Side-chain changes in an antibody Fv designed against catechol 2,3-dioxygenase

The target is catechol 2,3-dioxygenase from Micromonosporaceae, possibly a single domain of it: MAVQLNHTIVHTRDKRRSAQFLVQLLGLAQPTEYGPFLVVHVANDVSLDFVDDPGTIQPQHYAFLVTEKEFDQIFERIKAQGLTYWADPFHRRPGRINTNDGGRGVYWADPDGHNLEIITRPYGG

The starting Fv, numbered sequentially along each chain, is: VH: EVQLVQSGPELKKPGASVKVSCKASGYDSTDRLINWVRQAPGQGLEWMGWISTSLDEQTYADDFKGRFVFSLDTSVSTAYLQISSLKAEDTAVYYCERKYDEENWGQGTLVTVSS VL: DIQVTQSPSSLSASVGDRVTITCITSTDTYNNINWYQQKPGKVPKLLISGRNTLAPGVPSRFSGSGSGTDFTLTISSLQPEDVATYYCLQVYNFIRTFGQGTKVEIK

The predicted pose of the binder on its target:
């Protein structure tokens, strides 16, 4: 038996806008409702559960492993939305992607400042 | 470095058609999203829309639905803007623009429509 | 439906002056505002993306700020080479809308 991440909570100022922002860019199915959450499913039975939070939102980092074809499509949507994107998690290299670990990677921010990332190969290869 | 090189100026009569080309050159041509922007003489910038092969999609601003058609020929890394049934108000400079590592603009193509 | 309004339409300032240009949008953009410079007879050039990220090679005298629907481009010390028309660009649901532009001149 293996321990698996099943879900995580994403704190937002507006869960509907934040969940929609993510599914539009990643090309995912529309969010579903579960209590106070809007649930976004990714592969391997993991979900991101978006919730409204009236307090100060602490920026978090969410990285997604995608295929090379999915990277092309997602990156085109990032550009079509005119979003700022960076090669690195500290936003020192704007307007660039990276080729770390033999794949491609890129970072951008969601509406609440969460640091989003897609990569085509895992860290450490 | 990536450069966008557009076709030369065009002088047309009302009712004619024009096809403006925008060729990408350089070492990376996999990024195929191209924005088109119009600037009438003495006027501001006006976004017309974009086309993407990776998304298999194109989007037009409302004012450019109809007579304006974007296309891409990825085999020669060239985007095209075709304008049919030209009107005097189509007189403008037409820019292509693309972003990969840096934002790049074509040099612009002046289309003049006069009788 | 998206409206983007720049002010002023034009301004004249001396070398060394602080210049401020504002951009008001009709809807919240999540700070997705870009600023462009277009010198006379030249193609547009990206100055700032995402409200406040300087494009490569852009002098540090340029900065951007704001939030919600109100955004500002600032030139901290105007230089002769900054004579240009400046545009803000809002992107919302993949639709791009330019402001009408602000012409900056040296007096």
């Amino acid at each position: 038996m293996a321990v698996q991440l099943n879900h995580t909570i994403v704190h937002t100022r507006d869960k509907r806008r934040s969940a929609q922002f993510l599914v539009q860019l990643l090309g995912l199915a529309q969010p579903t409702e579960y209590g106070p959450f809007l649930v976004v499913h990714v592969a391997n039975d993991v979900s991101l559960d978006f919730v409204d939070d009236p307090g100060t939102i602490q920026p978090q980092h969410y990285a997604f492993l995608v295929t090379e074809k999915e990277f092309d499509q997602i990156f085109e949507r990032i550009k079509a939305q005119g979003l700022t994107y960076w090669a690195d998690p500290f936003h020192r290299r704007p307007g660039r992607i990276n080729t770390n670990d033999g794949g491609r990677g890129v970072y951008w921010a969601d509406p609440d400042g969460h640091n989003l990332e897609i990569i085509t190969r895992p860290y450490g290869g | 470095e990536v450069q966008l090189v557009q076709s030369g100026p065009e002088l047309k009569k009302p009712g004619a058609s024009v096809k403006v080309s925008c060729k990408a050159s350089g070492y990376d041509s996999t990024d195929r999203l191209i924005n088109w922007v119009r600037q009438a003489p003495g006027q501001g910038l006006e976004w017309m829309g974009w086309i993407s092969t990776s998304l298999d999609e194109q989007t037009y601003a409302d004012d450019f639905k109809g007579r304006f058609v974007f296309s891409l020929d990825t085999s020669v890394s060239t985007a095209y803007l075709q304008i049919s049934s030209l009107k005097a108000e189509d007189t403008a400079v037409y820019y292509c623009e693309r972003k990969y590592d840096e934002e790049n603009w074509g040099q612009g193509t002046l289309v003049t429509v006069s009788s | 439906d998206i409206q983007v309004t720049q002010s002023p339409s034009s301004l004249s300032a001396s070398v060394g002056d602080r210049v401020t240009i504002t951009c008001i949008t009709s809807t919240d953009t999540y700070n997705n505002i870009n600023w462009y410079q277009q010198k006379p007879g030249k193609v547009p050039k990206l100055l700032i993306s995402g409200r406040n990220t300087l494009a490569p090679g852009v002098p540090s005298r340029f900065s951007g700020s704001g939030s919600g629907t109100d955004f500002t481009l600032t030139i901290s010390s105007l230089q002769p080479e900054d004579v240009a028309t400046y545009y803000c660009l809002q992107v919302y649901n993949f639709i791009r809308t330019f402001g009408q532009g602000t012409k900056v001149e040296i007096k």

Every structure and binding outcome described here is predicted by computation, and none is measured.

The first trial introduces light p.Asn93Pro into the starting design, which serves as the template, and yields a far poorer predicted binder. Light Asn93, in CDR-L3, only grazes target Gln24 and Gln81, so lost contacts hardly explain this. Proline restricts the backbone and may displace the adjacent light Phe94, which lies against target Gln24, Arg77, Ala80 and Gln81.

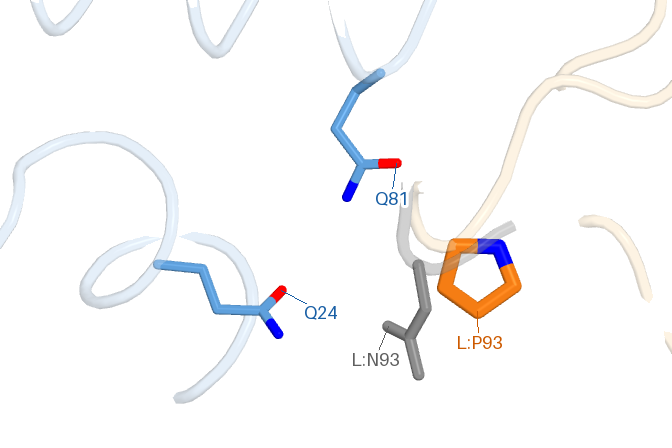
Light p.Asn93Pro laid onto the template's pose, with the old side chain gray, the new one orange, and target Gln24 and Gln81 blue. In every panel, a dashed line is a polar contact in that particular model; the text follows the consensus of the predictions, so the two can differ.

The second trial combines heavy p.Ser52Asp and p.Glu102Gly with light p.Tyr30Arg and p.Arg96Lys, and the modelled interaction gets much weaker. In the template, heavy Ser52 hydrogen-bonds to target Glu76, heavy Glu102 forms a salt bridge with target Arg96, light Tyr30 rests on target Arg17 and Pro111, and light Arg96 bonds to the backbone of target Lys79. The variant cannot be placed reliably. Like charges beside target Glu76 and Arg17 could contribute, as could the missing salt bridge.

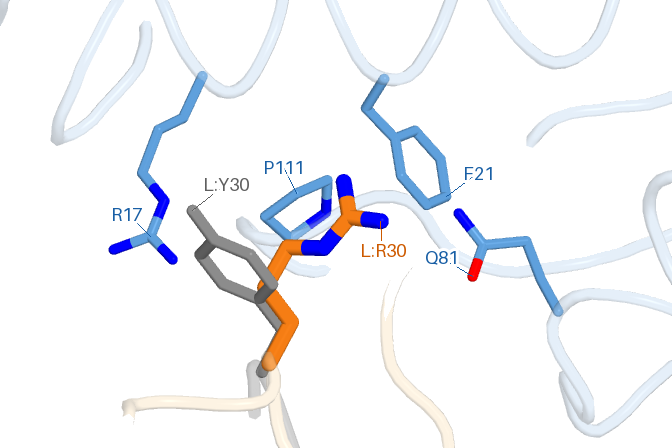
Light p.Tyr30Arg laid onto the template's pose, near target Arg17, Phe21, Gln81 and Pro111.

Light p.Thr53Gln and p.Val91Leu together are predicted to be very harmful. Light Thr53 in CDR-L2 sits against target Thr84 and Pro94, and light Val91 in CDR-L3 against target Gln81. Both replacements are longer and may crowd sites suited to compact, branched side chains, although the variant's position is too uncertain to confirm this.

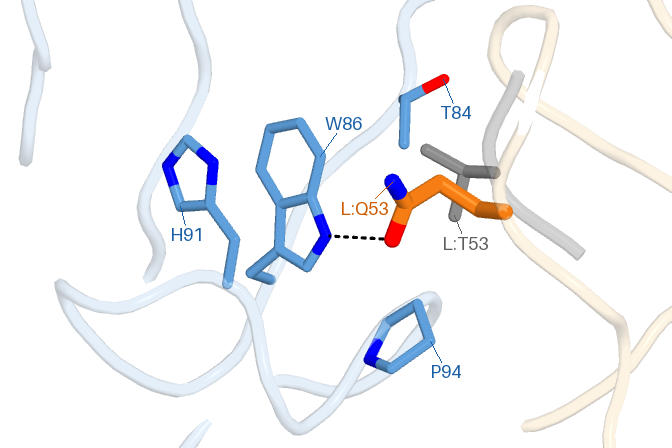
Light p.Thr53Gln with target Thr84, Trp86, His91 and Pro94.

Light p.Gly50Ser alone also makes a much poorer predicted binder. The backbone of this CDR-L2 glycine hydrogen-bonds to target Thr84, whereas the serine variant finds no dependable orientation. The close approach may leave no room for a side chain, or the loop may need a conformation that glycine adopts more easily.

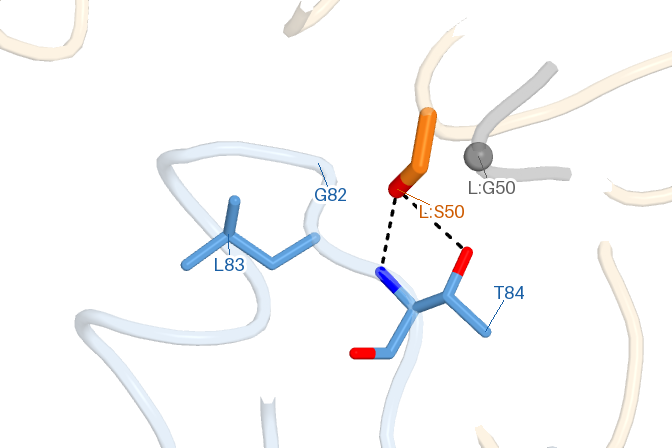
Light p.Gly50Ser beside target Gly82, Leu83 and Thr84.

With heavy p.Leu55Glu, the modelled interaction gets far weaker. The CDR-H2 leucine lies along a target helix at Gln73, Glu76 and Arg77. Glutamate could in principle pair with that arginine, but no convincing complex emerges. The likely costs are reduced nonpolar packing and a negative charge next to target Glu76.

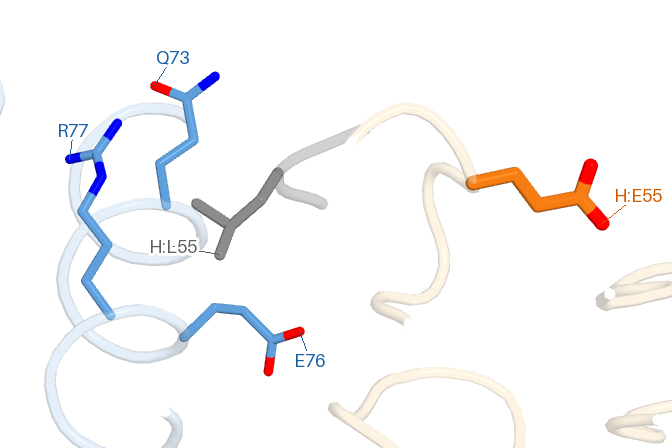
Heavy p.Leu55Glu laid onto the template's pose, beside target Gln73, Glu76 and Arg77.

The sixth trial, heavy p.Leu33Gly with light p.Asn34Ser, is predicted to be strongly harmful. Heavy Leu33 in CDR-H1 covers target Ala80 and bonds through its backbone to target Glu76, while light Asn34 merely brushes target Gly82. The variant has no well-defined placement. Glycine removes the leucine's packing surface and may loosen the loop, but the light change cannot be excluded as a cause.

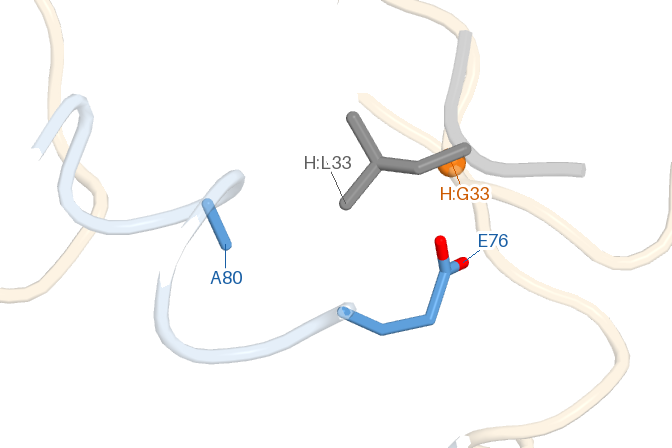
Heavy p.Leu33Gly laid onto the template's pose, with target Glu76 and Ala80.

Heavy p.Arg32Lys and p.Ser54Lys, made with light p.Asn93Gln and p.Arg96Val, are predicted to be harmless but bring no gain. Heavy Lys54 keeps the serine's contact with target Glu76 and reaches target Asp72 to form a salt bridge. Light Val96 gives up the arginine's bond to the backbone of target Lys79, and heavy Lys32 and light Gln93 stay peripheral. Gain and loss may cancel. Tolerance of glutamine at light position 93 also suggests that the earlier difficulty is particular to proline. The starting design remains the template.

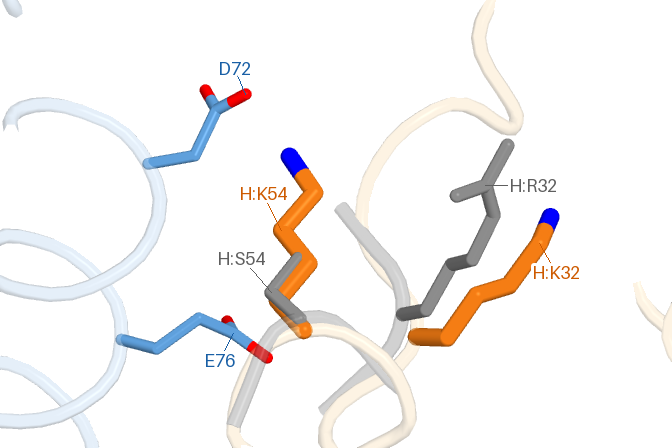
Heavy p.Ser54Lys and p.Arg32Lys with target Asp72 and Glu76.

The eighth trial joins heavy p.Arg32Ser, p.Lys99Gly and p.Asp101Glu to light p.Thr29Ala, and the result is a better predicted binder. In CDR-H3, heavy Asp101 only skims the target, whereas Glu101 bonds through its backbone to target Tyr85, lies against target Arg96 and hydrogen-bonds to the backbone of target Ile97. Heavy Gly99 loses the lysine's packing against target Tyr85 but retains the backbone bond to target Lys79. Heavy Ser32 is marginal, and light position 29 makes no lasting contact in either form. Glutamate's extra reach, perhaps with room freed by glycine, is a plausible explanation, though neither change is tested alone. All four pass into the template.

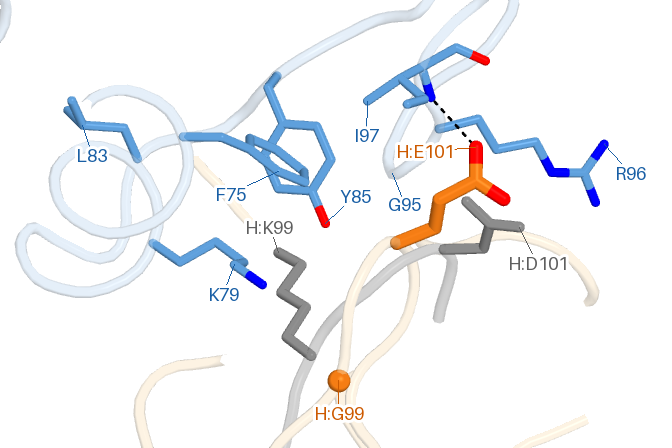
Heavy p.Asp101Glu and p.Lys99Gly with target Lys79, Tyr85, Arg96 and Ile97.

On this new template, light p.Arg96Trp is predicted to be helpful. The CDR-L3 arginine bonds to the backbone of target Lys79; tryptophan instead bonds to the backbone of target Ala80 and also presses against that residue. An indole offers a hydrogen-bond donor within a broad nonpolar surface, which probably suits the alanine better than a charged group does. The change is kept.

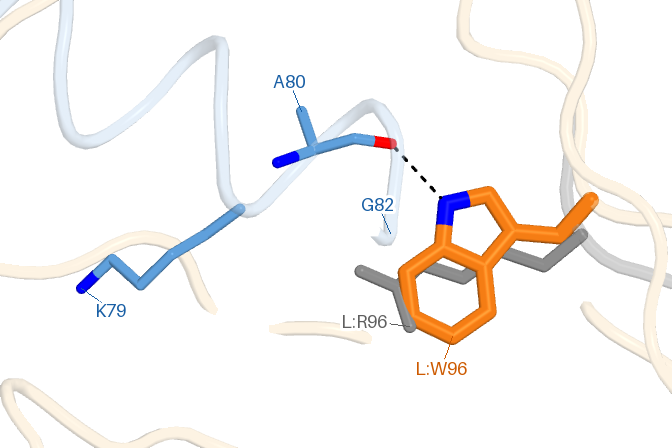
Light p.Arg96Trp beside target Lys79, Ala80 and Gly82.

Heavy p.Ile34Val and p.Ser54Asn follow, and the modelled interaction gets stronger. Heavy Asn54 preserves the bonds that serine makes in the current template, to target Gln73 through its backbone and to target Glu76, and adds packing against the latter. Heavy position 34 has no stable target contact before or after. Nearby, heavy Ser32 gains a hydrogen bond to target Glu76 and heavy Leu33 meets target Lys79, while heavy Leu55 leaves target Glu76. The loops appear to resettle around the helix, an effect that could stem from either change. Both enter the template.

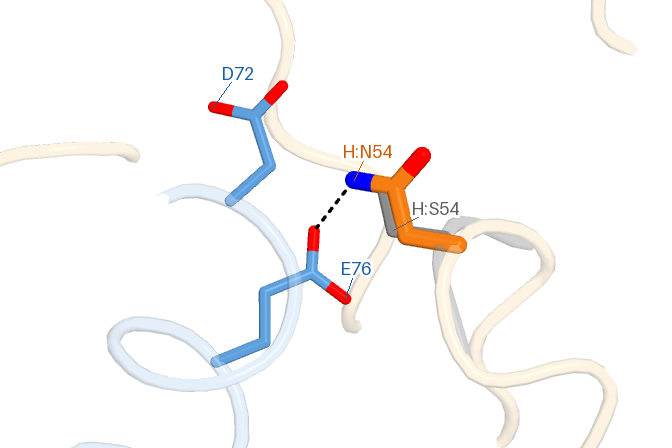
Heavy p.Ser54Asn with target Asp72 and Glu76.

Heavy p.Asp31Ser with light p.Ile33Leu leaves predicted binding about the same. Aspartate and serine alike only brush target Glu76 and Lys79, and neither residue at light position 33 engages the target consistently. Light Tyr30 acquires a contact with target Arg13 without evident benefit, and the changes are not retained.

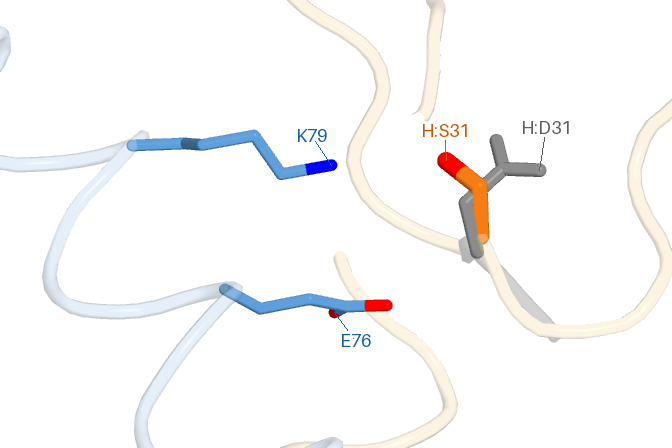
Heavy p.Asp31Ser near target Glu76 and Lys79.

The twelfth trial, light p.Leu54Phe, is predicted to be harmless, with no advantage. This CDR-L2 position makes only glancing contact with target Pro94 as either residue. Elsewhere, heavy Leu55 regains target Glu76, the backbone of heavy Tyr100 bonds to target Tyr85, and light Tyr30 touches target Arg13. These additions do not translate into improvement, so the template stands.

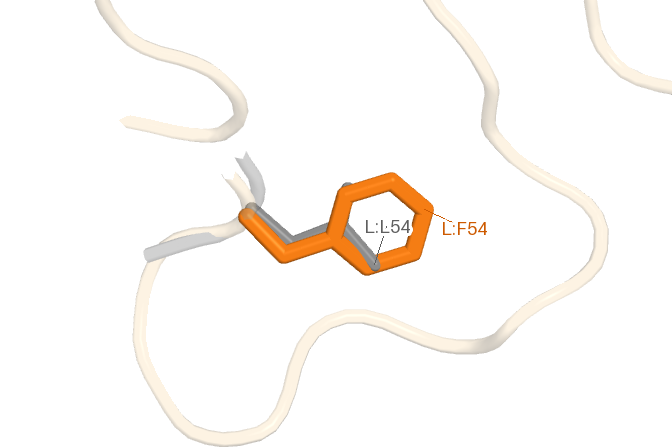
Light p.Leu54Phe, with no target residue near enough to be drawn.

A far poorer predicted binder results from heavy p.Ser52Ile together with light p.Tyr92Phe, p.Phe94Gly and p.Trp96Phe. Isoleucine cannot reproduce the hydrogen bond from heavy Ser52 to target Glu76, nor phenylalanine that from light Trp96 to the backbone of target Ala80. Glycine removes the light Phe94 ring from target Gln24, Arg77, Ala80 and Gln81, and light Tyr92, which leans on target Arg17, loses its hydroxyl. The variant docks in no reliable way, and the damage cannot be apportioned.

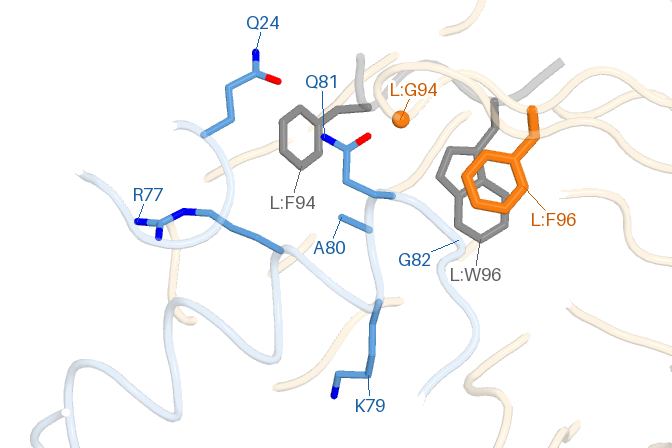
Light p.Phe94Gly and p.Trp96Phe with target Gln24, Arg77, Ala80 and Gln81.

After light p.Tyr30Gly, the modelled interaction is essentially unchanged. The CDR-L1 tyrosine's packing against target Arg17 and Pro111 disappears, while heavy Glu102 comes to rest on target Arg96. Either the ring contributes little or the new contact compensates; a large side chain at an interface is not necessarily essential to it. The template keeps its tyrosine.

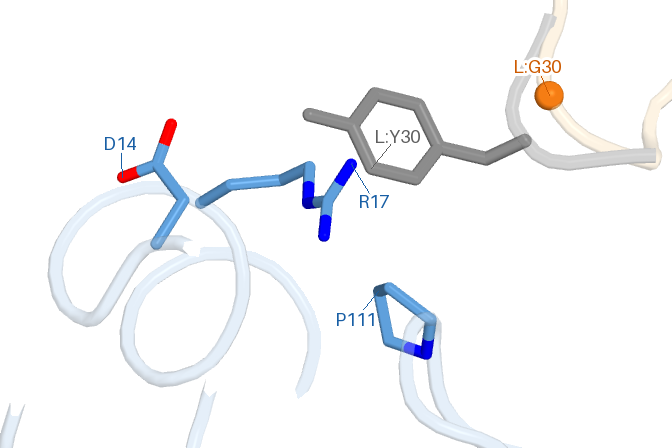
Light p.Tyr30Gly with target Asp14, Arg17 and Pro111.

Pairing heavy p.Leu33Arg with light p.Phe94Asp is predicted to be severely harmful. Heavy Leu33 now spans target Glu76, Lys79 and Ala80, and light Phe94 covers the same alanine along with target Gln24, Arg77 and Gln81. No trustworthy arrangement is found for the variant. Both changes put charge where nonpolar side chains meet the helix, and the cost of shedding water there may exceed any gain from ion pairing.

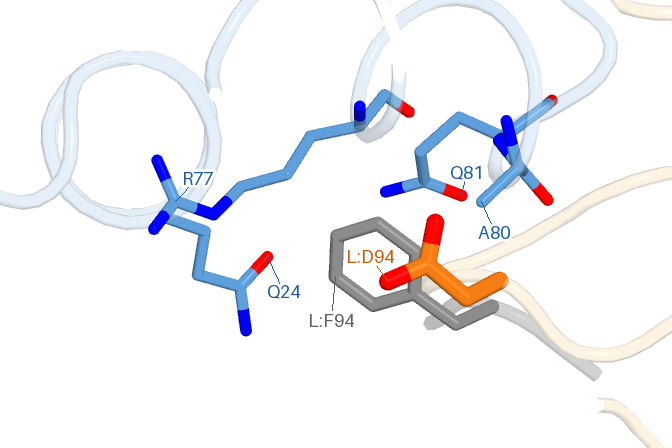
Light p.Phe94Asp laid onto the template's pose, among target Gln24, Arg77, Ala80 and Gln81.

In the sixteenth trial, heavy p.Leu55His and light p.Phe94Leu make the modelled interaction much weaker. Heavy Leu55 contacts target Gln73 and Arg77, sharing the arginine with light Phe94; the variant's contacts cannot be assigned with confidence. Histidine is more polar than leucine, and leucine lacks phenylalanine's flat face. Either could spoil the fit, so a strict need for an aromatic ring is not established.

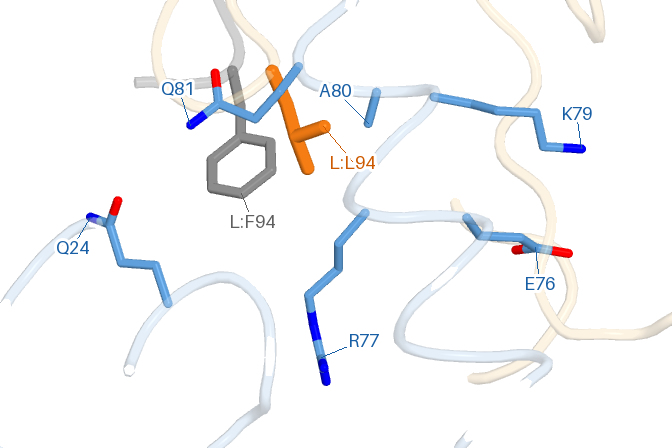
Light p.Phe94Leu laid onto the template's pose, near target Gln24, Arg77, Ala80 and Gln81.

The variant carrying heavy p.Ser52Lys and light p.Tyr30Met is a much poorer predicted binder. It replaces the serine bonded to target Glu76 and the ring lying on target Arg17 and Pro111, and takes up no clear position. Because glycine is tolerated at light position 30, the heavy change is the likelier cause. Lysine complements the glutamate's charge but may be too long for the space.

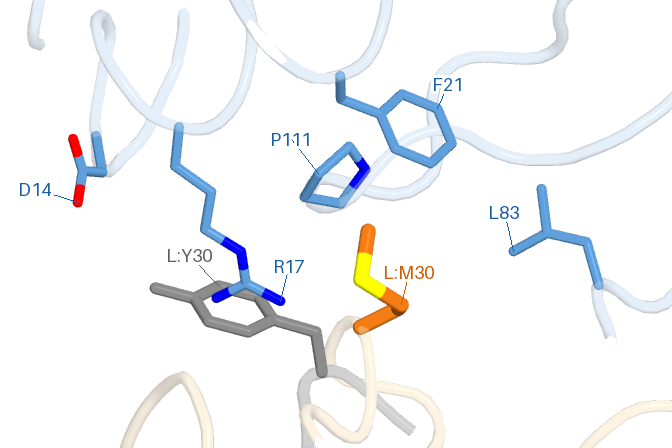
Light p.Tyr30Met with target Asp14, Arg17, Phe21, Leu83 and Pro111.

The best design overall is the template from the tenth trial, a far better predicted binder than the start, with a confidently modelled interface. It carries heavy p.Arg32Ser, p.Ile34Val, p.Ser54Asn, p.Lys99Gly and p.Asp101Glu, with light p.Thr29Ala and p.Arg96Trp.

Its sequence is: VH: EVQLVQSGPELKKPGASVKVSCKASGYDSTDSLVNWVRQAPGQGLEWMGWISTNLDEQTYADDFKGRFVFSLDTSVSTAYLQISSLKAEDTAVYYCERGYEEENWGQGTLVTVSS VL: DIQVTQSPSSLSASVGDRVTITCITSTDAYNNINWYQQKPGKVPKLLISGRNTLAPGVPSRFSGSGSGTDFTLTISSLQPEDVATYYCLQVYNFIWTFGQGTKVEIK

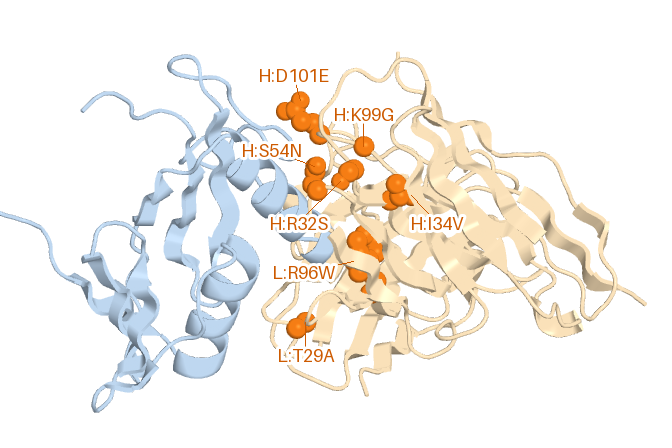
The final complex, with the target pale blue, the binder pale orange and side chains that differ from the start as orange spheres.

The predictions favor a binder that grips the target helix from Gln73 to Gln81. Small, neutral hydrogen-bonding residues, heavy Ser32, Ser52 and Asn54, surround target Glu76, while heavy Leu33, Trp50 and Leu55 and light Phe94 supply nonpolar packing. Light Trp96, bonded to the backbone of target Ala80, is the only change whose predicted benefit is isolated. In CDR-H3, the favored combination is heavy Gly99, Tyr100 against target Phe75 and Ile97, and Glu101 reaching target Arg96 and Ile97. Near target Thr84, glycine is preferred at light position 50.

The predictions argue against serine at light position 50, proline at light 93 and glutamate at heavy 55. On the less direct evidence of combined changes, they also discourage charged or bulky residues at heavy 52, replacement of heavy Leu33 or light Phe94, and lengthening light Thr53 and Val91 together. Heavy position 31 and light positions 30 and 54 appear to leave more freedom.